# Mutating a nanobody against an Acetobacter DUF3850 protein

The target is a DUF3850 domain-containing protein from Acetobacter, and the nanobody's site on it spans strands, a loop and part of a helix.

Target sequence: MEHPSRREGVRHKLKIKPSYFAALKRGEKTCEIRLNDRDYRVGDVLDFAPIRDDGTYTGEVATYGVSHVLKDFEGLAEGYVALSLR

Starting nanobody: QVQLVESGGGLVQPGGSLRLSCAASGFTFSSYAMSWVRQAPGEGFEWVSSILPNGYTFDGDSAKGRFTTSRDDAKNTLYLQMSNLQPEDTGVYYCATGPAWDGDDDFKSWGQGTQVTVSS

Folding the sequences together gives this model.
């Protein structure tokens, strides 16, 4: 029985457009690009809630884990990360 | 359309227990986050708890240690098990669609509520 010595995964609440949410649920969208203002790390959990253009939630939520963080990559704007979702 | 019907409220003595139910229809319940919200007499609304589709729960300060939120997706039903009830828990309890995160009080749909009264 092991207790790894690392930061426990943080749960992040994220708003997303309904079309992207649908693509997430279909398994078509597996990557999320965002400003790294929350210090995303592998093992974190993302709770996505779709929000319409008028600012209203649909009420749905889907949860995904962060399996990889790409940062400091030349093709990304400064401070942005690409998060692989599982 | 979306319908939410709360039940299970009633009069109970301090220290007592109640189980509230919320029957949902008109949407894909298993894909939705659901919340319990209450309103005490003469007060504003207070968020009680939320539950995600995967069963993960978020509890408000008033619920921690005393209330348990659950869902049965096969029955399209949200539950609130309340224990050790006190007079300050008196109010109308509503179920609502959507999560309550970071000051997010824009619940899309609400039920009509069920009255809970705790008095000796």
């Amino acid at each position: 029985m092991e207790h790894p010595s690392r930061r426990e995964g943080v749960r992040h609440k994220l708003k997303i457009k309904p079309s992207y949410f649908a693509a997430l649920k279909r398994g078509e969208k597996t990557c999320e690009i965002r400003l790294n203002d929350r210090d995303y790390r592998v093992g974190d959990v993302l709770d996505f809630a779709p929000i319409r253009d008028d600012g209203t939630y649909t009420g749905e939520v889907a949860t995904y884990g962060v399996s990889h963080v790409l940062k400091d990559f030349e093709g990304l704007a400064e401070g942005y990360v690409a998060l692989s979702l599982r | 359309q979306v319908q939410l019907v709360e039940s299970g409220g009633g009069l109970v003595q301090p220290g007592g227990s109640l189980r509230l139910s919320c029957a949902a229809s008109g949407f894909t319940f298993s894909s939705y986050a659901m919340s319990w919200v209450r309103q005490a007499p003469g007060e504003g609304f207070e968020w009680v708890s939320s539950i995600l589709p995967n069963g993960y729960t978020f509890d408000g300060d008033s619920a921690k240690g005393r209330f348990t939120t659950s869902r049965d997706d096969a029955k399209n039903t949200l539950y609130l098990q309340m224990s050790n009830l006190q007079p300050e828990d008196t109010g109308v309890y509503y179920c609502a669609t959507g999560p309550a995160w970071d000051g997010d009080d824009d619940f899309k749909s609400w039920g009509q509520g069920t009255q809970v009264t705790v008095s000796s």

The target's strands supply Arg11, Lys13, Asp47, Ala49 and Thr63, the loop supplies Arg52 and Thr56 through Val61, and the helix supplies Lys25. Numbering is sequential along each chain, with no antibody scheme applied.

Every structure and binding effect here is a computational prediction, not a measurement. Each mutant is built on the best design so far, called the template.

## P99A and D106N

In the nanobody's CDR3, Pro99 rests against target Val61, while Asp106 grazes the loop around target Tyr57. Is this pair of mutations affinity-enhancing, affinity-reducing or neutral?

It is predicted to be affinity-reducing, so the starting design remains the template. Neither new residue holds a steady contact. Nanobody Trp101 gains target Tyr57, but nanobody Ala33 loses target Val61, so thinner packing around that valine may be the cost.

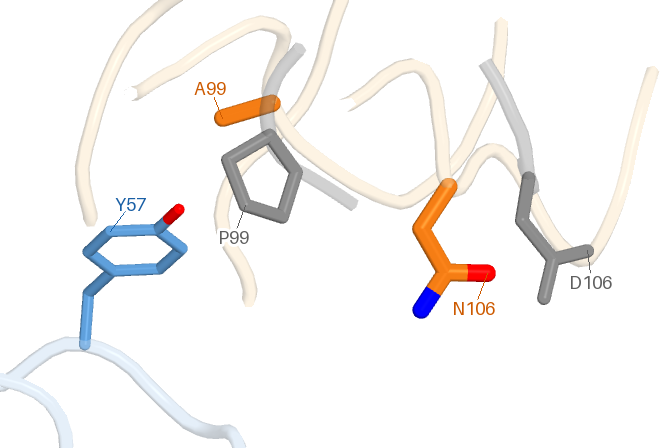
P99A and D106N near target Tyr57, with the old binder overlaid on the new pose, old side chains gray, new ones orange and target residues blue. These views use one predicted model apiece and draw its polar contacts as dashes; a bond that most other predictions lack is treated as absent in the text.

## Y32F, A100P and D106N

Tyr32 in CDR1 lies against target Gly59 and Glu60. In CDR3, Ala100 has no stable contact and Asp106 only skims the loop. Do these mutations compromise binding?

They don't; they strengthen predicted binding, and the mutant becomes the template. Phe32 keeps the same partners without the hydroxyl, Asn106 settles against target Tyr57, and nanobody Pro99 reaches target Gly59. Pro100 has no steady contact but may stiffen CDR3. No single mutation can take the credit.

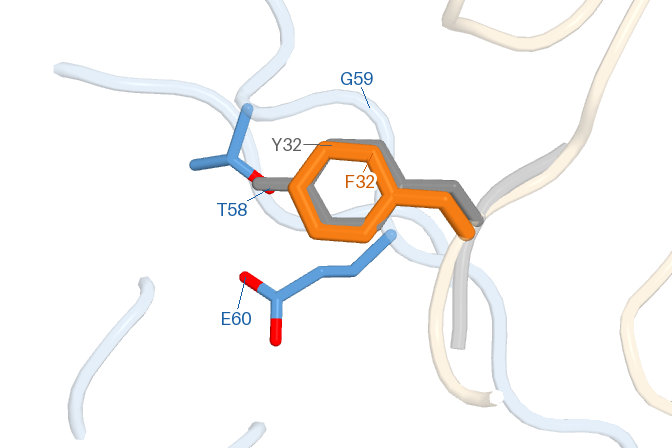
Y32F beside target Thr58, Gly59 and Glu60.

## P53F and Y56D

In CDR2, Pro53 touches target Val61 and Tyr56 leans on target Arg11. Does replacing them compromise recognition?

Yes, predicted recognition is badly compromised, and the template stays. The mutant has no reliable pose to inspect. Phenylalanine may crowd the proline's space, and aspartate, though opposite in charge to arginine, offers no ring to lie against it.

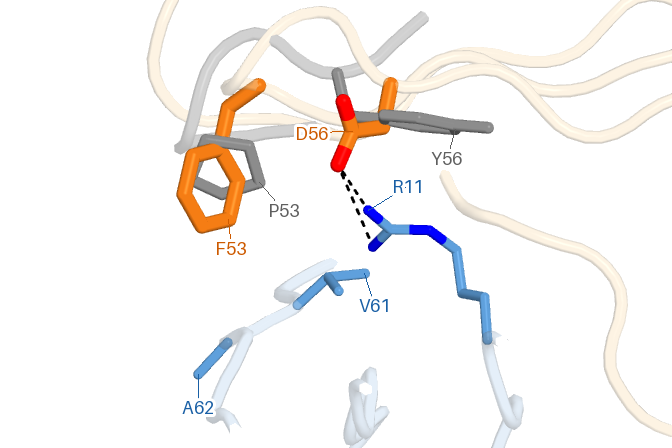
P53F and Y56D with target Arg11, Val61 and Ala62.

## N54D and D105G

Asn54 in CDR2 hydrogen-bonds to target Thr63, while Asp105 in CDR3 has no lasting contact. How does predicted affinity change?

It rises, and both mutations join the template. Asp54 forms a salt bridge with target Arg11 and stays against Thr63, though it also sits near the target's negative Asp47. The bridge plausibly outweighs that repulsion. Gly105 has no steady partner but could contribute indirectly.

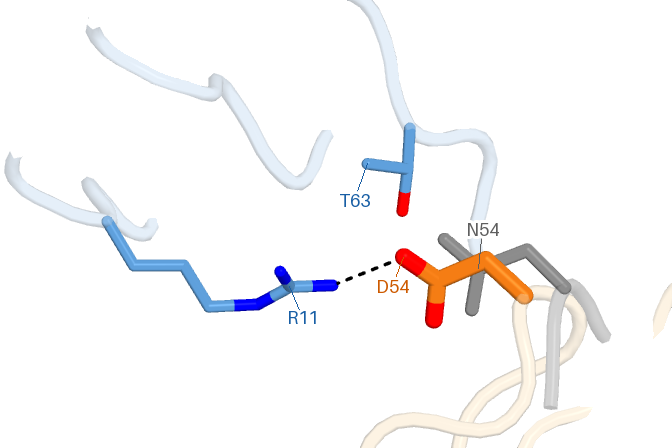
N54D with target Arg11 and Thr63.

## Y56H and P99A

Nanobody Tyr56 lies along target Arg11, and Pro99 now sits against target Tyr57 and Gly59. What do these mutations do to affinity?

They raise predicted affinity, and both are carried forward. His56 keeps a ring against Arg11, while Ala99 only brushes the loop. Nanobody Pro100 now meets target Ala49 and Tyr57, nanobody Phe58 meets target Lys13, and nanobody Trp101 leaves Tyr57. P99A was part of a losing mutant earlier, so its effect may depend on having proline next door.

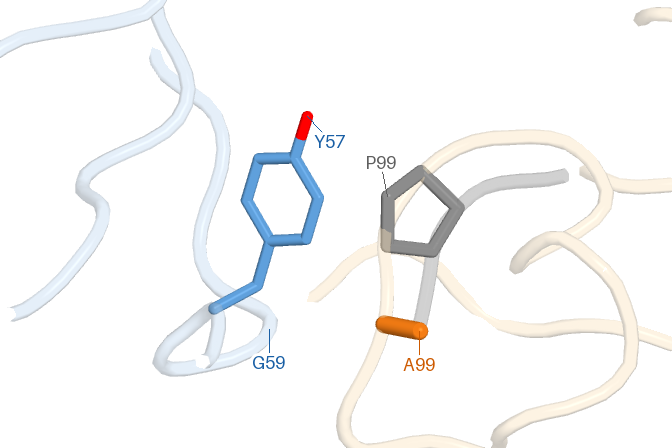
P99A near target Tyr57 and Gly59, with the old binder overlaid on the new pose.

## F32P and W101F

Nanobody Phe32 covers target Gly59 and Glu60, and Trp101 presses against target Lys13 and Ala49. Does this mutant enhance affinity, reduce it or leave it unchanged?

It sharply reduces predicted affinity and is dropped. No dependable pose emerges. Proline could distort CDR1 where its backbone pairs with the target's, and phenylalanine fills less space than tryptophan.

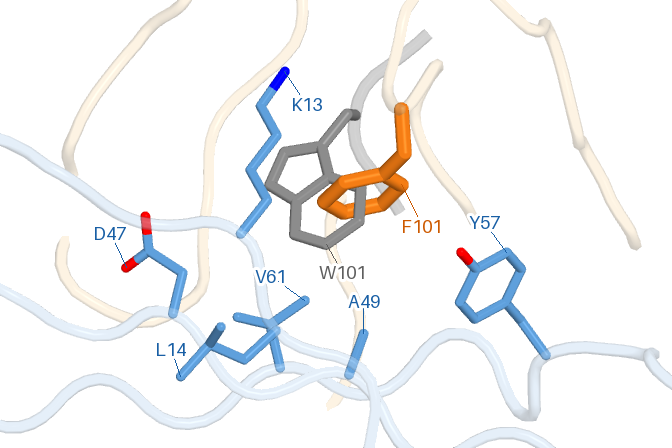
W101F overlaid on the template's pose, among target residues including Lys13, Asp47 and Ala49.

## L52R and W101Y

Leu52 in CDR2 nestles against target Asp47 and Val61, near where Trp101 meets target Lys13 and Ala49. Is binding compromised when both change?

Yes, predicted binding is severely compromised, and the template stands. With no trustworthy pose, the reason is a guess. Arginine might pair with Asp47, but it also brings positive charge toward target Arg11 and Lys13, while tyrosine offers a smaller ring system than tryptophan.

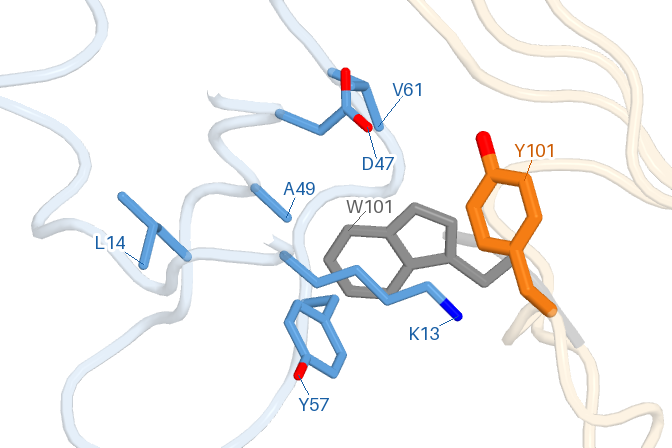
W101Y overlaid on the template's pose, with target residues including Lys13, Ala49 and Val61.

## L52R, F58Y and K108N

Nanobody Leu52 contacts target Asp47 and Val61, and Phe58 contacts target Lys13. Lys108 in CDR3 hydrogen-bonds to the backbone of target Tyr57, close to the target's similarly charged Arg52. Does recognition suffer?

Yes, modelled recognition suffers greatly, and none of the three is kept. The complex cannot be placed with confidence. L52R is shared with the previous mutant, which casts suspicion on a charge beside Val61 without isolating it.

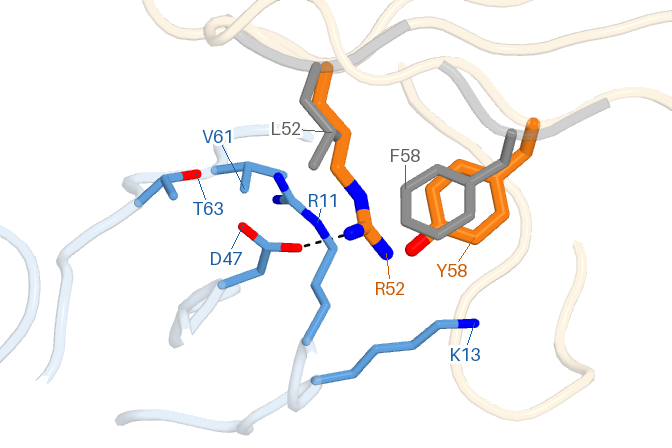
L52R and F58Y with target Arg11, Lys13, Asp47, Val61 and Thr63.

## A33Y, H56E and P100S

Nanobody Ala33 shares a backbone hydrogen bond with target Gly59, His56 touches target Arg11, and Pro100 sits on target Ala49 and Tyr57. Which way does predicted affinity move?

It falls steeply, leaving the template unchanged. There is no convincing pose, but tyrosine may be too bulky where the backbones meet, and the other mutations remove rings that lay against the target.

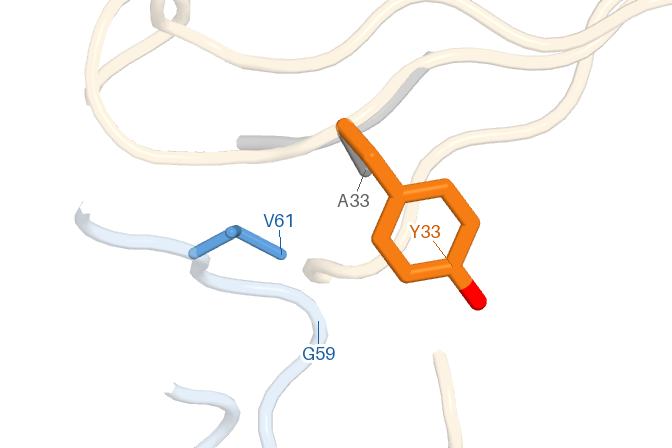
A33Y overlaid on the template's pose, beside target Gly59 and Val61.

## L52K and P100E

Both nanobody residues are nonpolar, with Leu52 against target Asp47 and Val61, and Pro100 against target Ala49 and Tyr57. What does making them charged do to affinity?

It greatly reduces predicted affinity, and the mutant is set aside. Its pose is uncertain. A likely difficulty is that charged groups must give up water to occupy these partly hydrophobic spots.

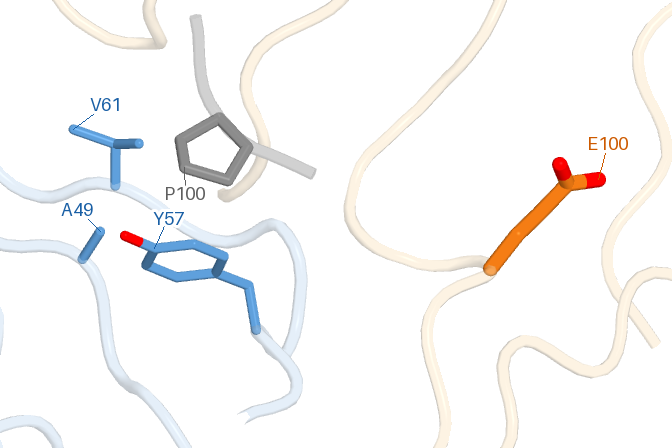
P100E overlaid on the template's pose, with target Ala49, Tyr57 and Val61.

## S31N, H56Y and G98V

Ser31 in CDR1 hydrogen-bonds to target Lys25 and pairs backbones with target Val61. Nanobody His56 touches target Arg11, and Gly98 skims target Tyr57 through Gly59. Is this mutant enhancing, reducing or neutral for affinity?

It is strongly reducing in the prediction and is not kept. No credible pose results. Earlier templates accommodated Tyr56, so suspicion falls on Asn31 or on Val98, which adds a branched side chain close to the target loop.

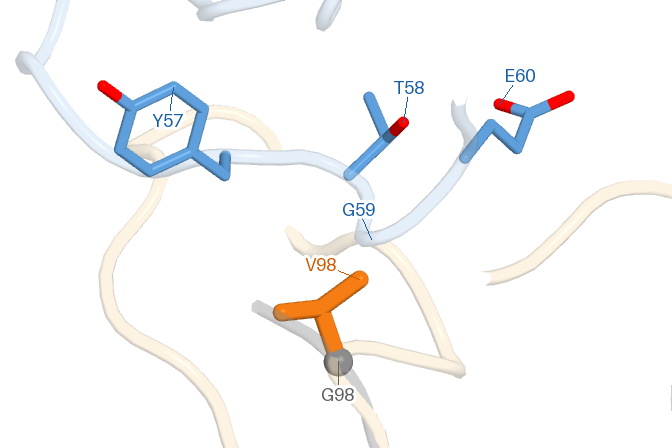
G98V overlaid on the template's pose, along target Tyr57 through Glu60.

## H56Y and K108G

Nanobody His56 rests on target Arg11, while Lys108 bonds to the backbone of target Tyr57 near target Arg52. Do these mutations compromise binding?

No, predicted binding is about the same, and the template is retained. Tyr56 keeps the Arg11 contact, while Gly108 has no steady partner. Nanobody Pro100 loses its packing, but Trp101 gains target Tyr57 and a hydrogen bond to the backbone of target Leu14, and nanobody Asp104 forms a salt bridge with target Lys15. Gains and losses may cancel.

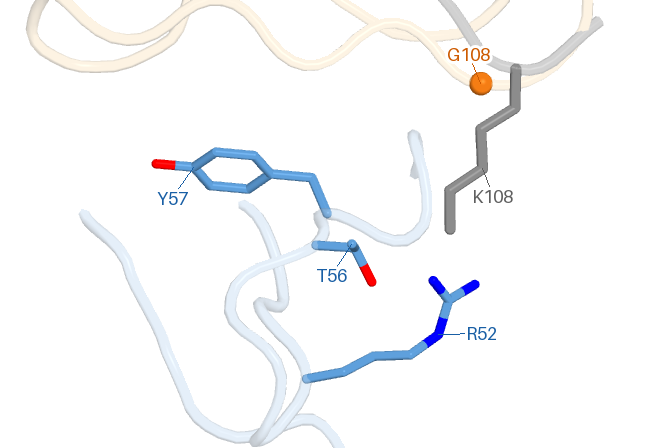
K108G with target Arg52, Thr56 and Tyr57.

## S31N, F32I and G98N

Nanobody Ser31 bonds to target Lys25 and Val61, Phe32 lies over target Gly59 and Glu60, and Gly98 lightly touches the same loop. Is recognition compromised?

Yes, predicted recognition is far poorer, so the template holds. The pose is too uncertain to read. This mutant again combines S31N with a side chain at position 98, and either could be responsible, as could trading a flat ring for branched isoleucine.

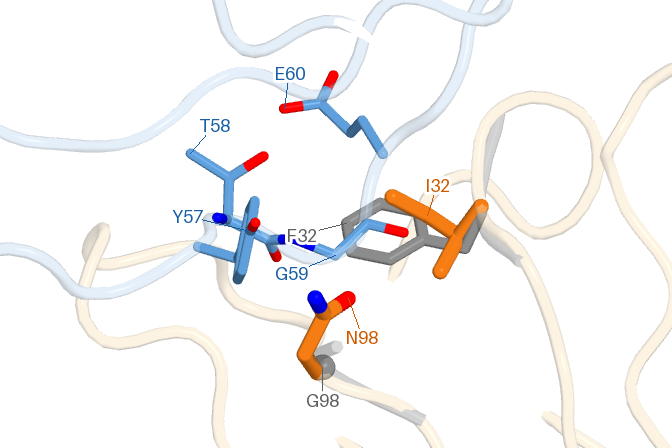
G98N and F32I overlaid on the template's pose, along target Tyr57 through Glu60.

## F32M and D54E

Nanobody Phe32 contacts target Gly59 and Glu60, while Asp54 bridges to target Arg11 beside Thr63 and Asp47. What happens to predicted affinity?

It falls, and the mutations are discarded. Both new residues keep the old partners. Nanobody Pro100 trades its packing for a backbone hydrogen bond to target Lys13, and Trp101 gains target Leu14 and Tyr57. These contacts do not clearly explain the decline.

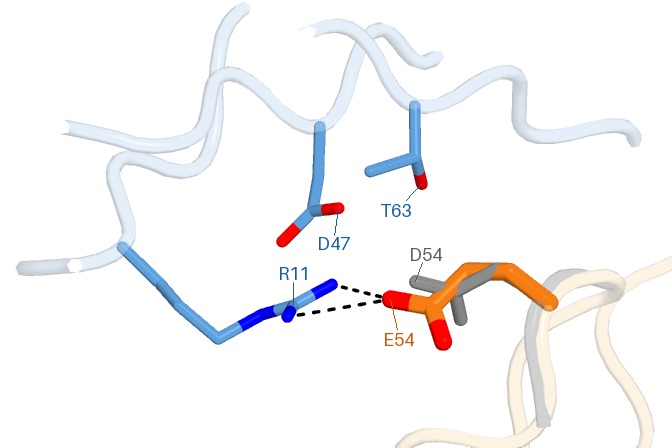
D54E with target Arg11, Asp47 and Thr63.

## G98P and P100R

In CDR3, Gly98 brushes target Tyr57 through Gly59, and Pro100 fits against target Ala49 and Tyr57. What does this pair do to affinity?

It lowers predicted affinity drastically, and the template is unchanged. No reliable pose is found. Proline may forbid a backbone shape that glycine allows, and arginine is probably too long and polar for the spot beside Ala49.

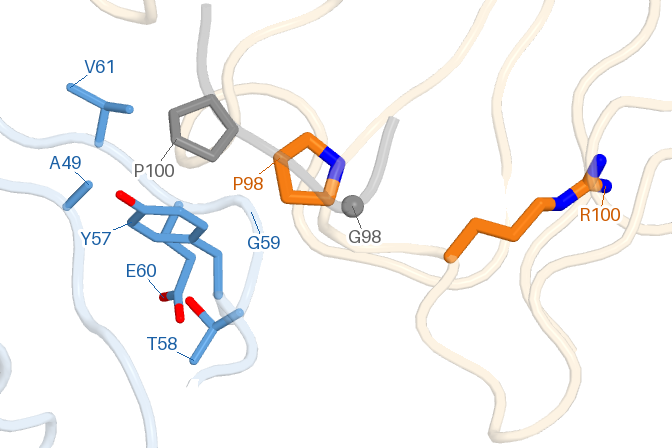
G98P and P100R overlaid on the template's pose, with target Ala49 and Tyr57 through Val61.

## S31Y and K108G

Nanobody Ser31 hydrogen-bonds to target Lys25 and Val61, and Lys108 to the backbone of target Tyr57. Is this mutant affinity-enhancing, affinity-reducing or neutral?

It is predicted to be roughly neutral and does not replace the template. Tyr31 leans on Lys25 and preserves the backbone bond to Val61. Gly108 gives up both a hydrogen bond and a likely repulsion from target Arg52, which may balance. Nanobody Pro100 again loses its packing as Trp101 gains target Leu14 and Tyr57, and nanobody Asp102 forms a salt bridge with target Arg38.

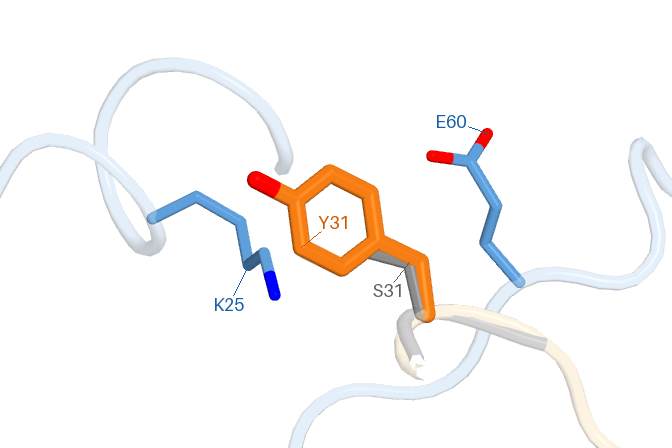
S31Y with target Lys25 and Glu60.

## What this target wants from a binder

The best design is the template established by Y56H and P99A. It carries Y32F, N54D, Y56H, P99A, A100P, D105G and D106N, and is predicted to bind far better than the start, with a confidently modelled interface.

Final nanobody: QVQLVESGGGLVQPGGSLRLSCAASGFTFSSFAMSWVRQAPGEGFEWVSSILPDGHTFDGDSAKGRFTTSRDDAKNTLYLQMSNLQPEDTGVYYCATGAPWDGDGNFKSWGQGTQVTVSS

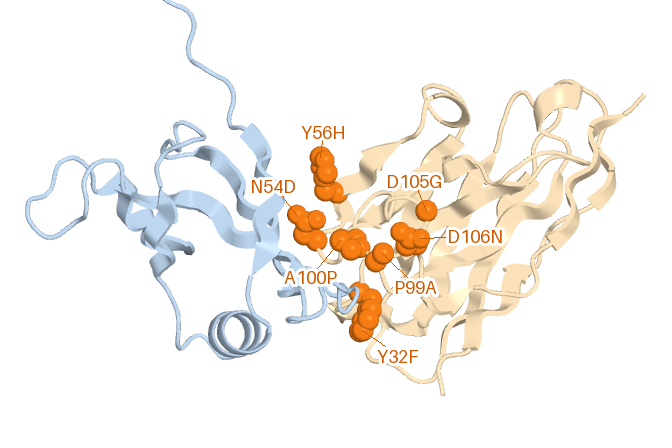
The final complex, with the target pale blue, the nanobody pale orange and side chains that differ from the start as orange spheres.

The predictions favor a CDR1 that pairs backbones with the target loop, through nanobody positions 31 and 33 and target Val61 and Gly59. Serine or tyrosine appears acceptable at 31, followed by a flat phenylalanine at 32 and a small alanine at 33.

In CDR2, they favor nonpolar Leu52 and Pro53 against target Val61, and Phe58 against target Lys13. Target Arg11 is met by a short acidic side chain at 54 and a ring, histidine or tyrosine, at 56. In CDR3, they favor glycine at 98, with Pro100 and the broad Trp101 covering target Lys13, Ala49 and Tyr57. Nanobody Lys108 appears dispensable.

The predictions disfavor mutants with positive charge at nanobody position 52, charge at 100, proline at 32, added bulk at 33, 53 or 98, an acid at 56, or a smaller ring at 101. Each of these came with other mutations, so the warnings are inferences from combinations.